# Designing a nanobody against the FAD assembly factor SdhE

The target was SdhE, a small bacterial protein that helps attach the FAD cofactor to succinate dehydrogenase.

Target sequence: MTTEAELNRLKWQCRRGMLELDLFLQNFLEGSYNKLPQKDQGLFAELLSNTDQDLYAWLTGQEEPSNEAFKRMVKLIRQQPKTIF

Starting nanobody (VHH): DVQLVESGGGLVQPGGSLRLSCAASGRTISTYVMGWFRQAPGKAREFVVAITPLGFIVDAVSLEGRFTISRDNAKNTVYLQINSLRPEDTAVYYCASSETLRTYAITNPSEYDYWGQGTLVTVSS

Here is the predicted structure of the unmutated complex.
């Protein structure tokens, strides 16, 4: 179960300062994160520990993570709809 | 530089629909954030909707999804579909673009580099 404090921490970690990187992460957090099994919620939180450069390259499709779990998580984030309210 | 020209404004009845166009020239818009803003007389410019190069669409929540942006890169043109028009939607609608928009700036008109002249939409009361 994600607490309010944990969700607020994740919201801060999703603010990287790059427009489309922030949109990928914030859109996923708001639209998909709560629907994930706890294991995958933890994996998303762990993914946020990577550098902005790596995350941007992965989410835009320029590179793939070498970590197989991160590769799967990045695929999930990239597959979401891009409409944001 | 990018030149933006809006068209498609006019007089429409409440509940009606209108499609605005923003034709760009000078450079291709595929790498730009493209946005629509509006300004009623005596009011500040208000964010309506934007589309990013990767296809993210950011809507103004207060407009309840009645405004839909689309982009045709082959025609170097963006569109604004306005549905369920209300008298309070009466405004000059502006197309704007930015190549270098930063985080949290997409709704801020001062962050857009290029602007069209605007096209007037009047919704009769």
């Amino acid at each position: 179960m994600t607490t309010e404090a944990e969700l607020n921490r994740l919201k801060w970690q999703c603010r990287r300062g790059m427009l489309e990187l922030d949109l990928f992460l914030q859109n996923f957090l708001e639209g998909s994160y709560n629907k994930l099994p706890q294991k995958d919620q933890g994996l998303f939180a762990e993914l946020l520990s990577n550098t902005d450069q790596d995350l941007y390259a992965w989410l835009t499709g320029q590179e793939e993570p070498s970590n197989e779990a991160f590769k799967r998580m990045v695929k999930l984030i990239r597959q979401q709809p891009k409409t944001i309210f | 530089d990018v030149q933006l020209v809006e068209s498609g404004g006019g007089l429409v009845q409440p509940g009606g629909s209108l499609r605005l166009s923003c034709a760009a020239s000078g450079r291709t818009i595929s790498t730009y954030v493209m946005g629509w803003f509006r300004q009623a007389p005596g009011k500040a410019r208000e964010f309506v909707v934007a589309i990013t190069p990767l296809g993210f669409i950011v809507d103004a929540v207060s407009l309840e999804g009645r405004f839909t942006i689309s982009r045709d890169n082959a025609k170097n043109t963006v569109y604004l579909q306005i549905n369920s028009l209300r008298p309070e939607d009466t405004a000059v609608y502006y197309c704007a673009s930015s190549e270098t928009l930063r985080t949290y700036a997409i709704t801020n008109p001062s962050e857009y580099d290029y602007w069209g002249q605007g096209t007037l939409v009047t919704v009769s009361s």

Residues are numbered sequentially along each chain, not by an antibody scheme. The site on SdhE combined a helical surface, including Glu20, Leu23, Phe24 and Thr60, with a terminal loop running from Lys82 to Phe85. The starting binder met it mainly through CDR2, its second complementarity-determining region.

None of these binders was made or tested; all structures and outcomes were computed. Each trial began from the best design so far, and mutations were carried forward only where stated.

## Trial 1: T103S

The binder's Thr103, in CDR3, grazed target Leu19 and Asp22. Applied to the starting design, T103S was predicted to be roughly neutral for binding and was not kept. Serine lay against Asp22 and hydrogen-bonded to it. Such a bond may only repay the cost of displacing water.

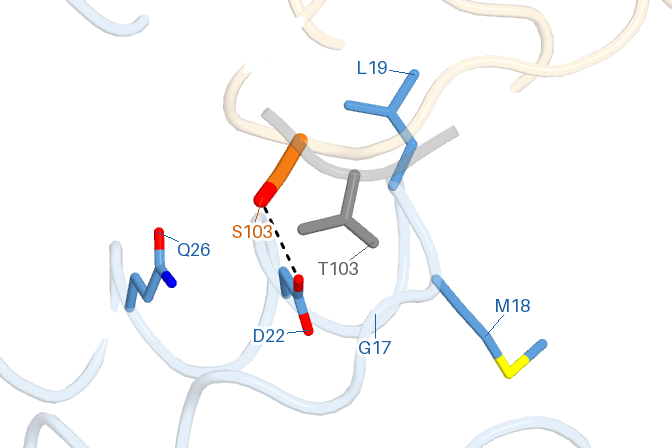
T103S near target Leu19 and Asp22, with the old side chain gray, the new one orange and target residues blue. Dashes in these pictures mark polar contacts in a single prediction; only those that persist from model to model count as bonds in the text.

## Trial 2: F56A

In CDR2, Phe56 rested against target Leu23, Phe24, Lys82 and Ile84. For F56A, the predicted outcome was a large loss of affinity. The variant could not be placed reliably on SdhE. Alanine's methyl group probably left bare a hydrophobic patch that the ring had covered.

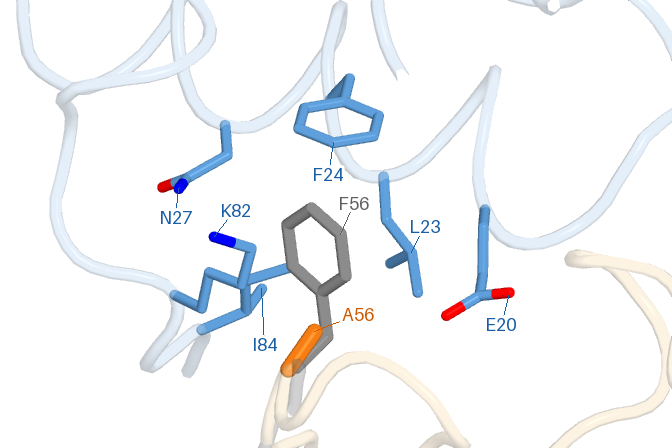
F56A laid onto the earlier design's pose, near target Leu23, Phe24, Lys82 and Ile84.

## Trial 3: V58I

Val58, also in CDR2, only brushed target Ile84. With V58I, the modelled complex seemed more tightly bound, and this became the best design so far. Isoleucine made light contact with both Leu23 and Ile84 of the target. Its extra carbon may have improved the hydrophobic fit, although the contacts changed little.

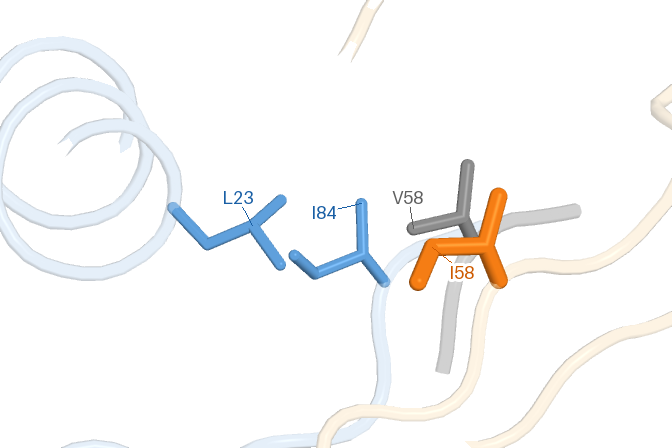
V58I beside target Leu23 and Ile84.

## Trial 4: L54N, D59F and N108D

In CDR2, Leu54 made a backbone hydrogen bond to target Glu20 and touched Glu20, Phe24 and Thr60. Binder Asp59 paired its backbone with that of target Ile84 and leaned on Phe85, while Asn108 in CDR3 had no lasting contact. With L54N, D59F and N108D, the binder was predicted to outperform the best design so far, and all three were kept.

Asn54 retained the backbone bond and added a side-chain bond to target Glu20 and a backbone bond to Lys82. Phe59 preserved the pairing and covered target Thr83 as well as Phe85. Binder Ile58 settled against target Ile84, and Asp108 stayed out of steady contact. Either better hydrogen bonding or broader packing could explain the gain, but no mutation was tested alone.

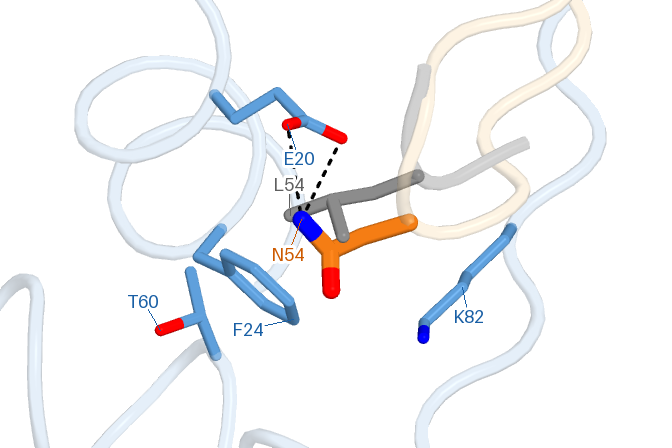
L54N among target Glu20, Phe24, Thr60 and Lys82.

## Trial 5: A105S

Ala105 in CDR3 had no persistent contact with SdhE. Applied to the best design so far, A105S was predicted to favor binding, and it was carried forward. Serine formed no persistent contact either, so the contacts did not explain the gain.

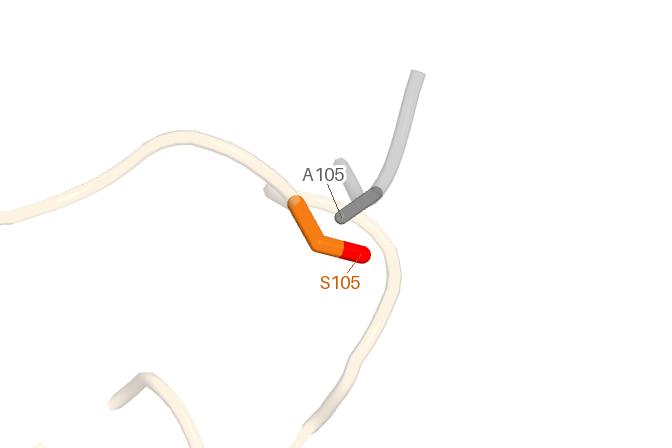
A105S, with no target residue close enough to be drawn.

## Trial 6: L101V

Leu101 in CDR3 lay against the target's Tyr56. For L101V, the prediction was a loss of affinity. Valine no longer held that contact, probably because its shorter side chain could not reach the aromatic ring.

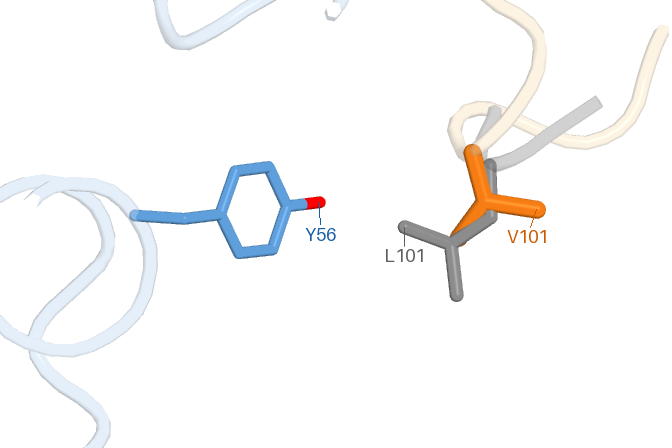
L101V beside target Tyr56.

## Trial 7: F56L, I58Q and T103I

Binder Phe56 contacted target Leu23, Phe24 and Lys82, while binder Ile58 and Thr103 now rested on target Ile84 and Leu19, respectively. With F56L, I58Q and T103I, the modelled complex seemed far more loosely bound.

Leu56 still reached the ring's former partners, along with target Glu20 and Ile84. Gln58 and Ile103 made only glancing contacts, and binder Asn54 lost touch with target Phe24. Poorer hydrophobic packing was a plausible cause, though the mutations' effects could not be separated.

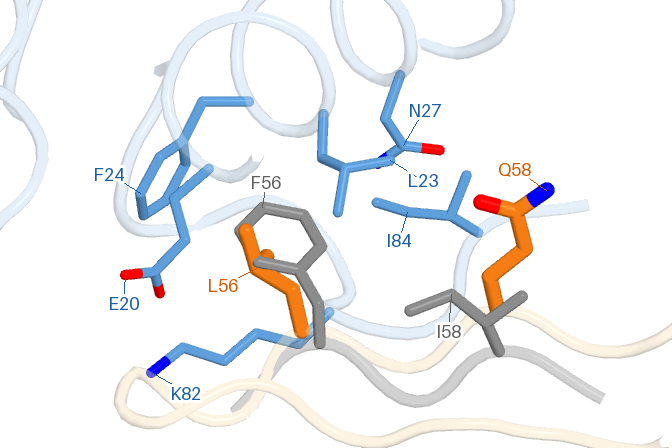
F56L and I58Q near target Leu23, Phe24, Lys82 and Ile84.

## Trial 8: I58E

Binder Ile58 made a nonpolar contact with target Ile84. When I58E was assessed, the binder was predicted to fall far below the best design so far. No dependable bound arrangement emerged. A carboxylate is costly to remove from water, and this hydrophobic spot probably offered nothing in return.

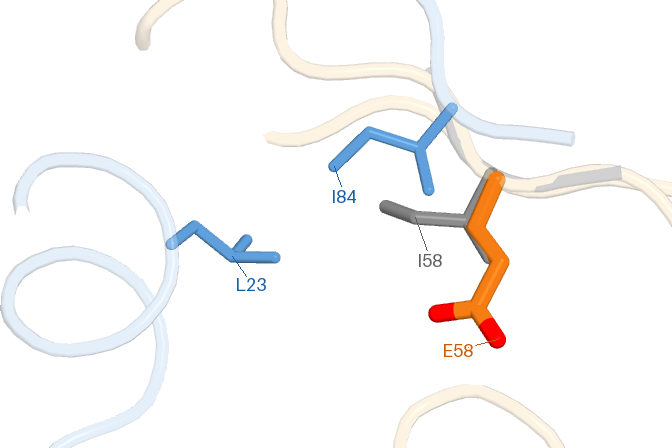
I58E laid onto the earlier design's pose, beside target Leu23 and Ile84.

## Trial 9: T52W

Thr52 in CDR2 sat against target Glu20 and hydrogen-bonded to it. Applied to the best design so far, T52W was predicted to disfavor binding strongly. The variant's position on the target was uncertain. Tryptophan removed a hydroxyl suited to a carboxylate partner and was probably too bulky for the space.

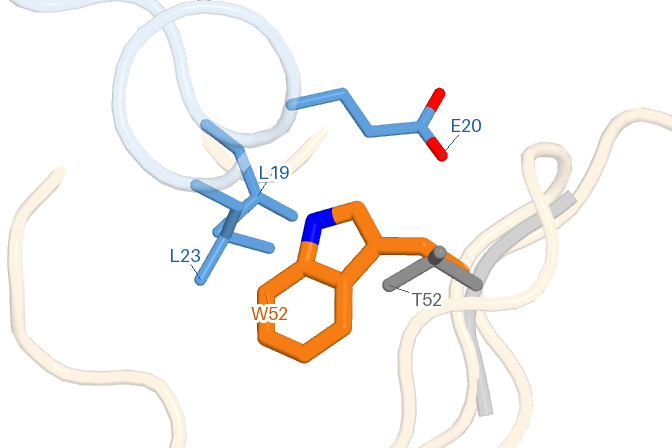
T52W laid onto the earlier design's pose, near target Leu19, Glu20 and Leu23.

## Trial 10: F56Y

The ring of binder Phe56 lay among target Leu23, Phe24 and Lys82. For F56Y, the computed outcome was a large drop in affinity. Tyrosine kept those partners and also touched target Asn27 and Ile84, so the contacts alone did not explain the drop. Its hydroxyl may have been crowded, or buried without a good partner.

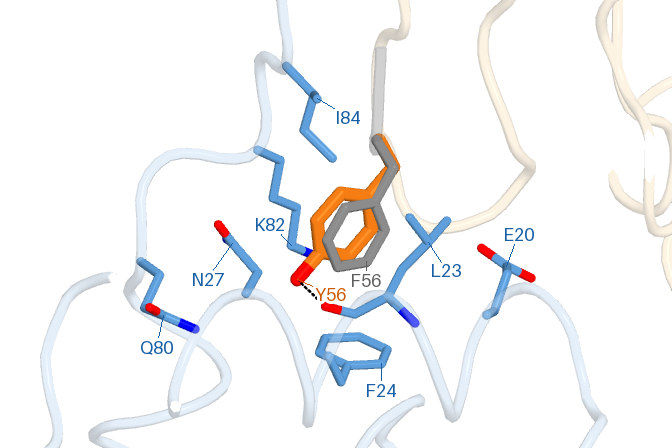
F56Y among target Leu23, Phe24, Asn27, Lys82 and Ile84.

## Trial 11: T52F, N54R and I57H

Binder Thr52 and Asn54 both hydrogen-bonded to target Glu20, and Ile57 in CDR2 bonded backbone to backbone with target Lys82 and Ile84. With T52F, N54R and I57H, the predicted complex seemed much more loosely bound. It had no well-defined geometry. Larger side chains may have disrupted the hydrogen bonding, but this trial could not apportion the effect.

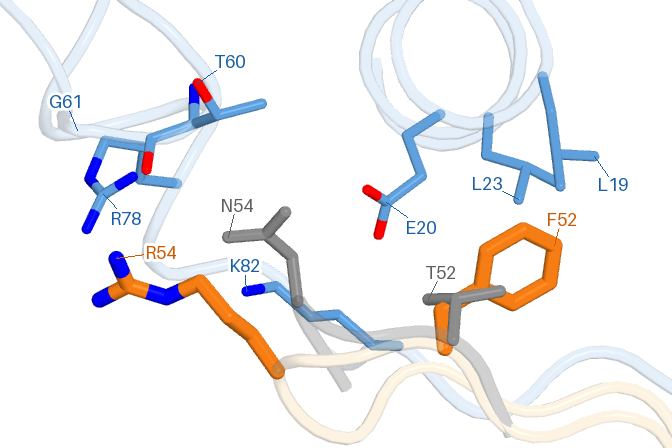
N54R and T52F laid onto the earlier design's pose, near target Glu20, Leu23, Thr60 and Lys82.

## Trial 12: I57Y

Binder Ile57 held target Lys82 and Ile84 through its main chain. With I57Y, the binder was expected to underperform the best design so far by a wide margin. No trustworthy placement was found. Tyrosine has the same backbone groups, so the β-branched isoleucine may have mattered by supporting the extended shape needed for pairing.

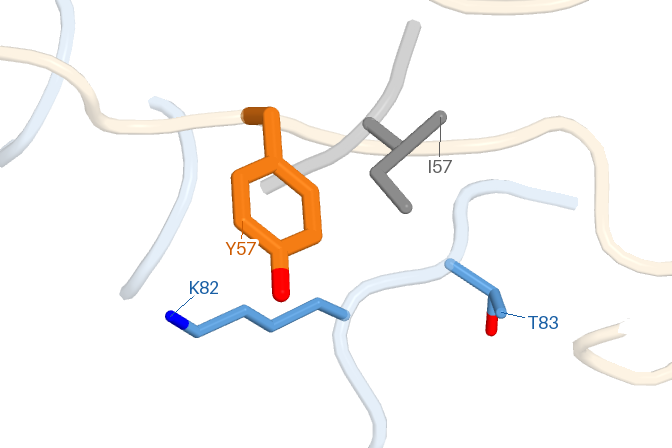
I57Y beside target Lys82 and Thr83.

## Trial 13: P53H

Pro53 in CDR2 only skimmed target Glu20. Applied to the best design so far, P53H strongly disfavored predicted binding. The model gave no reliable complex. Proline restricts the backbone, and it may have positioned its neighbors Thr52 and Asn54 for bonding to the target.

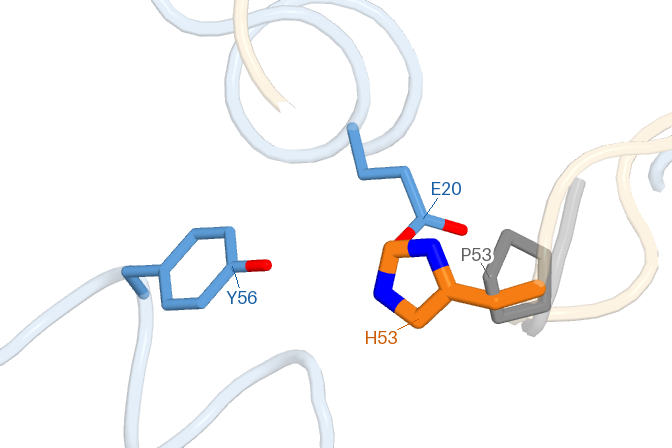
P53H laid onto the earlier design's pose, near target Glu20 and Tyr56.

## Trial 14: F56Y, I58L and F59V

Binder Phe56 touched target Leu23, Phe24 and Lys82; Ile58 touched target Ile84; and Phe59 covered target Thr83 and Phe85. For F56Y, I58L and F59V together, the predicted outcome was a large loss of affinity.

The binder's new Tyr56 kept its packing and hydrogen-bonded to target Gln80. Leu58 shifted to target Leu23, and Val59 lost target Thr83 while keeping Phe85 and the backbone bond to Ile84. F56Y alone had been very costly, so it may have sufficed to cause this result.

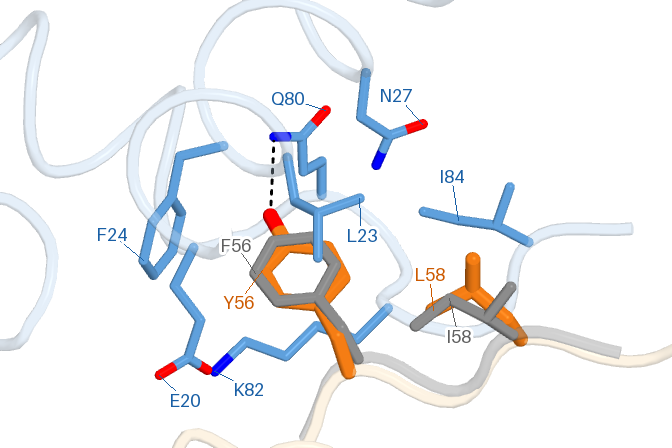
F56Y and I58L near target Leu23, Phe24, Gln80 and Ile84.

## Trial 15: F56E

Binder Phe56 covered target Leu23 and Phe24 and adjoined Lys82. With F56E, the modelled complex seemed far more weakly held. Its arrangement was too uncertain to assign contacts. Although glutamate can pair with lysine, the surrounding patch apparently needed a nonpolar ring.

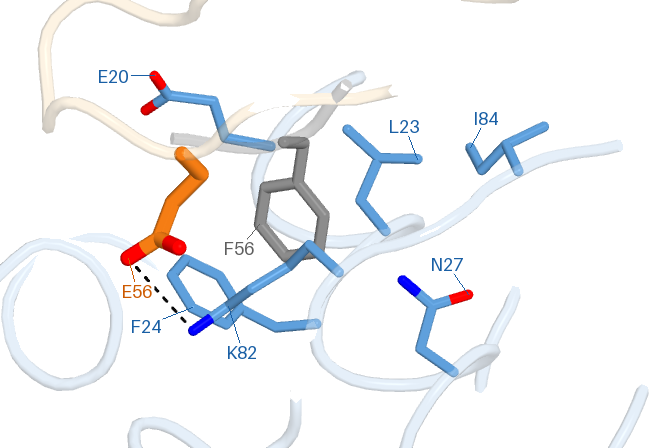
F56E near target Glu20, Leu23, Phe24 and Lys82.

## Trial 16: I58P

Binder Ile58 leaned on target Ile84, between the backbone-pairing residues Ile57 and Phe59. When I58P was assessed, the binder was predicted to underperform the best design so far. Proline only grazed target Phe85. Ile57 lost its backbone bonds to target Lys82 and Ile84, and Phe59 lost target Thr83, suggesting that proline had distorted the paired segment.

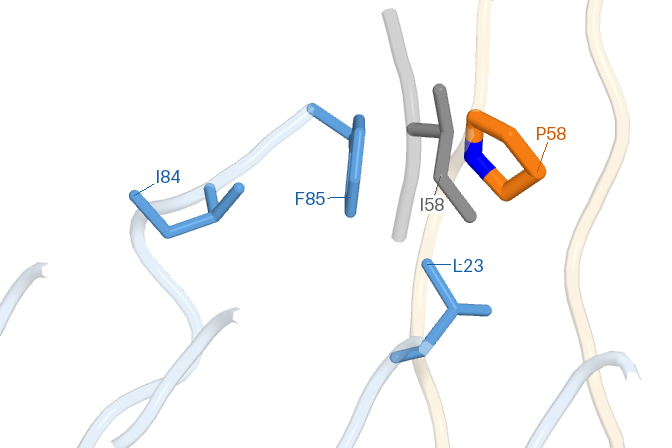
I58P near target Leu23, Ile84 and Phe85.

## Trial 17: I57T, I106L and D108T

Binder Ile57 paired with the backbone of target Lys82 and Ile84. In CDR3, Ile106 touched target Leu19, and Asp108 had no stable contact. Applied together, I57T, I106L and D108T were predicted to weaken binding greatly.

Thr57 lost the pairing and merely brushed target Thr83 and Ile84. Leu106 kept its contact, and Thr108 gained none. Binder Thr100 and Thr103 also lost their packing against target Glu20 and Leu19, respectively. The lost pairing was a plausible cause, though I57T was not isolated. If so, β-branching, which threonine shares, was not enough.

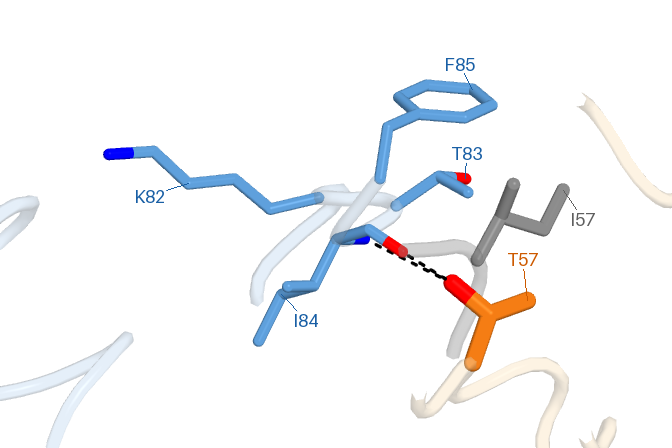
I57T alongside target Lys82, Thr83, Ile84 and Phe85.

## Trial 18: N54R

Binder Asn54 hydrogen-bonded to target Glu20 and Lys82 and fitted against Phe24 and Thr60. For N54R, the prediction was a steep loss of affinity. No convincing bound structure resulted. Arginine could in principle attract Glu20, but it was probably too long for a space that had accepted leucine and asparagine.

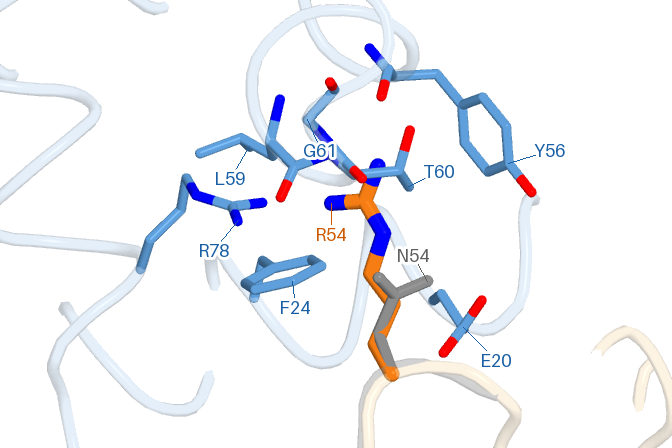
N54R laid onto the earlier design's pose, near target Glu20, Phe24, Thr60 and Arg78.

## Trial 19: P53M

Binder Pro53 made only faint contact with target Glu20. With P53M, the computed complex seemed far more loosely bound. Methionine touched Glu20 just as lightly, but binder Ile58, Phe59 and Thr100 lost their packing against target Ile84, Thr83 and Glu20, respectively. These scattered losses again suggested that proline helped shape the loop.

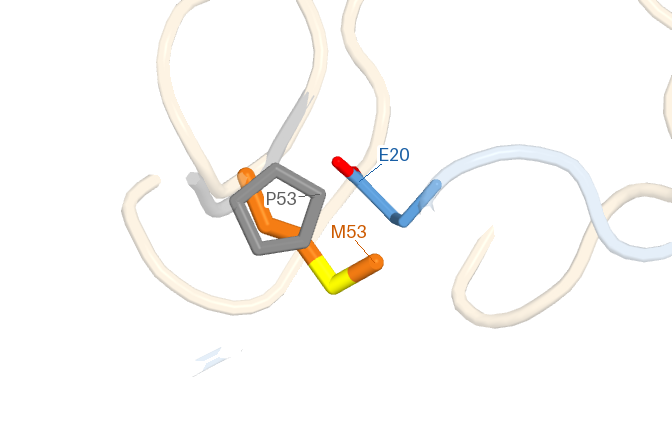
P53M beside target Glu20.

## The resulting design and what SdhE wanted

The best design overall came from trial 5 and carried L54N, V58I, D59F, A105S and N108D. It was predicted to bind far better than the start, and its interface was modelled with confidence.

Final sequence: DVQLVESGGGLVQPGGSLRLSCAASGRTISTYVMGWFRQAPGKAREFVVAITPNGFIIFAVSLEGRFTISRDNAKNTVYLQINSLRPEDTAVYYCASSETLRTYSITDPSEYDYWGQGTLVTVSS

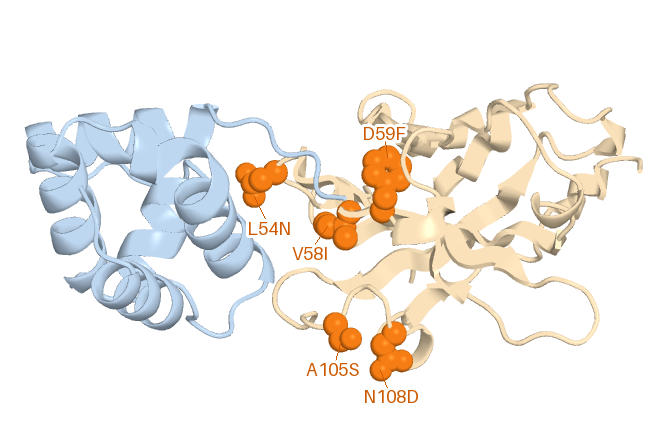
The whole final complex, with the target pale blue, the binder pale orange and the side chains that differ from the start as orange spheres.

The predictions favored an interface carried by CDR2. Around target Glu20, they favored compact hydrogen-bonding residues, Thr52 and Asn54, with a rigid Pro53 between them. Over target Leu23 and Phe24, they preferred phenylalanine at binder position 56 to every replacement tried, even tyrosine. Along the target's terminal loop, they favored backbone pairing through Ile57 and Phe59, with hydrophobic packing from Ile58 and Phe59. The gain with Asn54 and Phe59 was seen only in combination, together with Asp108.

In CDR3, the predictions favored a side chain long enough to reach target Tyr56, as Leu101 did, and serine at 105 for reasons the contacts did not reveal. Thr103 and Ile106 added packing against target Leu19.

The predictions argued against bulky residues at binder positions 52 and 54, replacing Pro53, tyrosine at 57, negative charge at 56 or 58, and proline within the paired segment.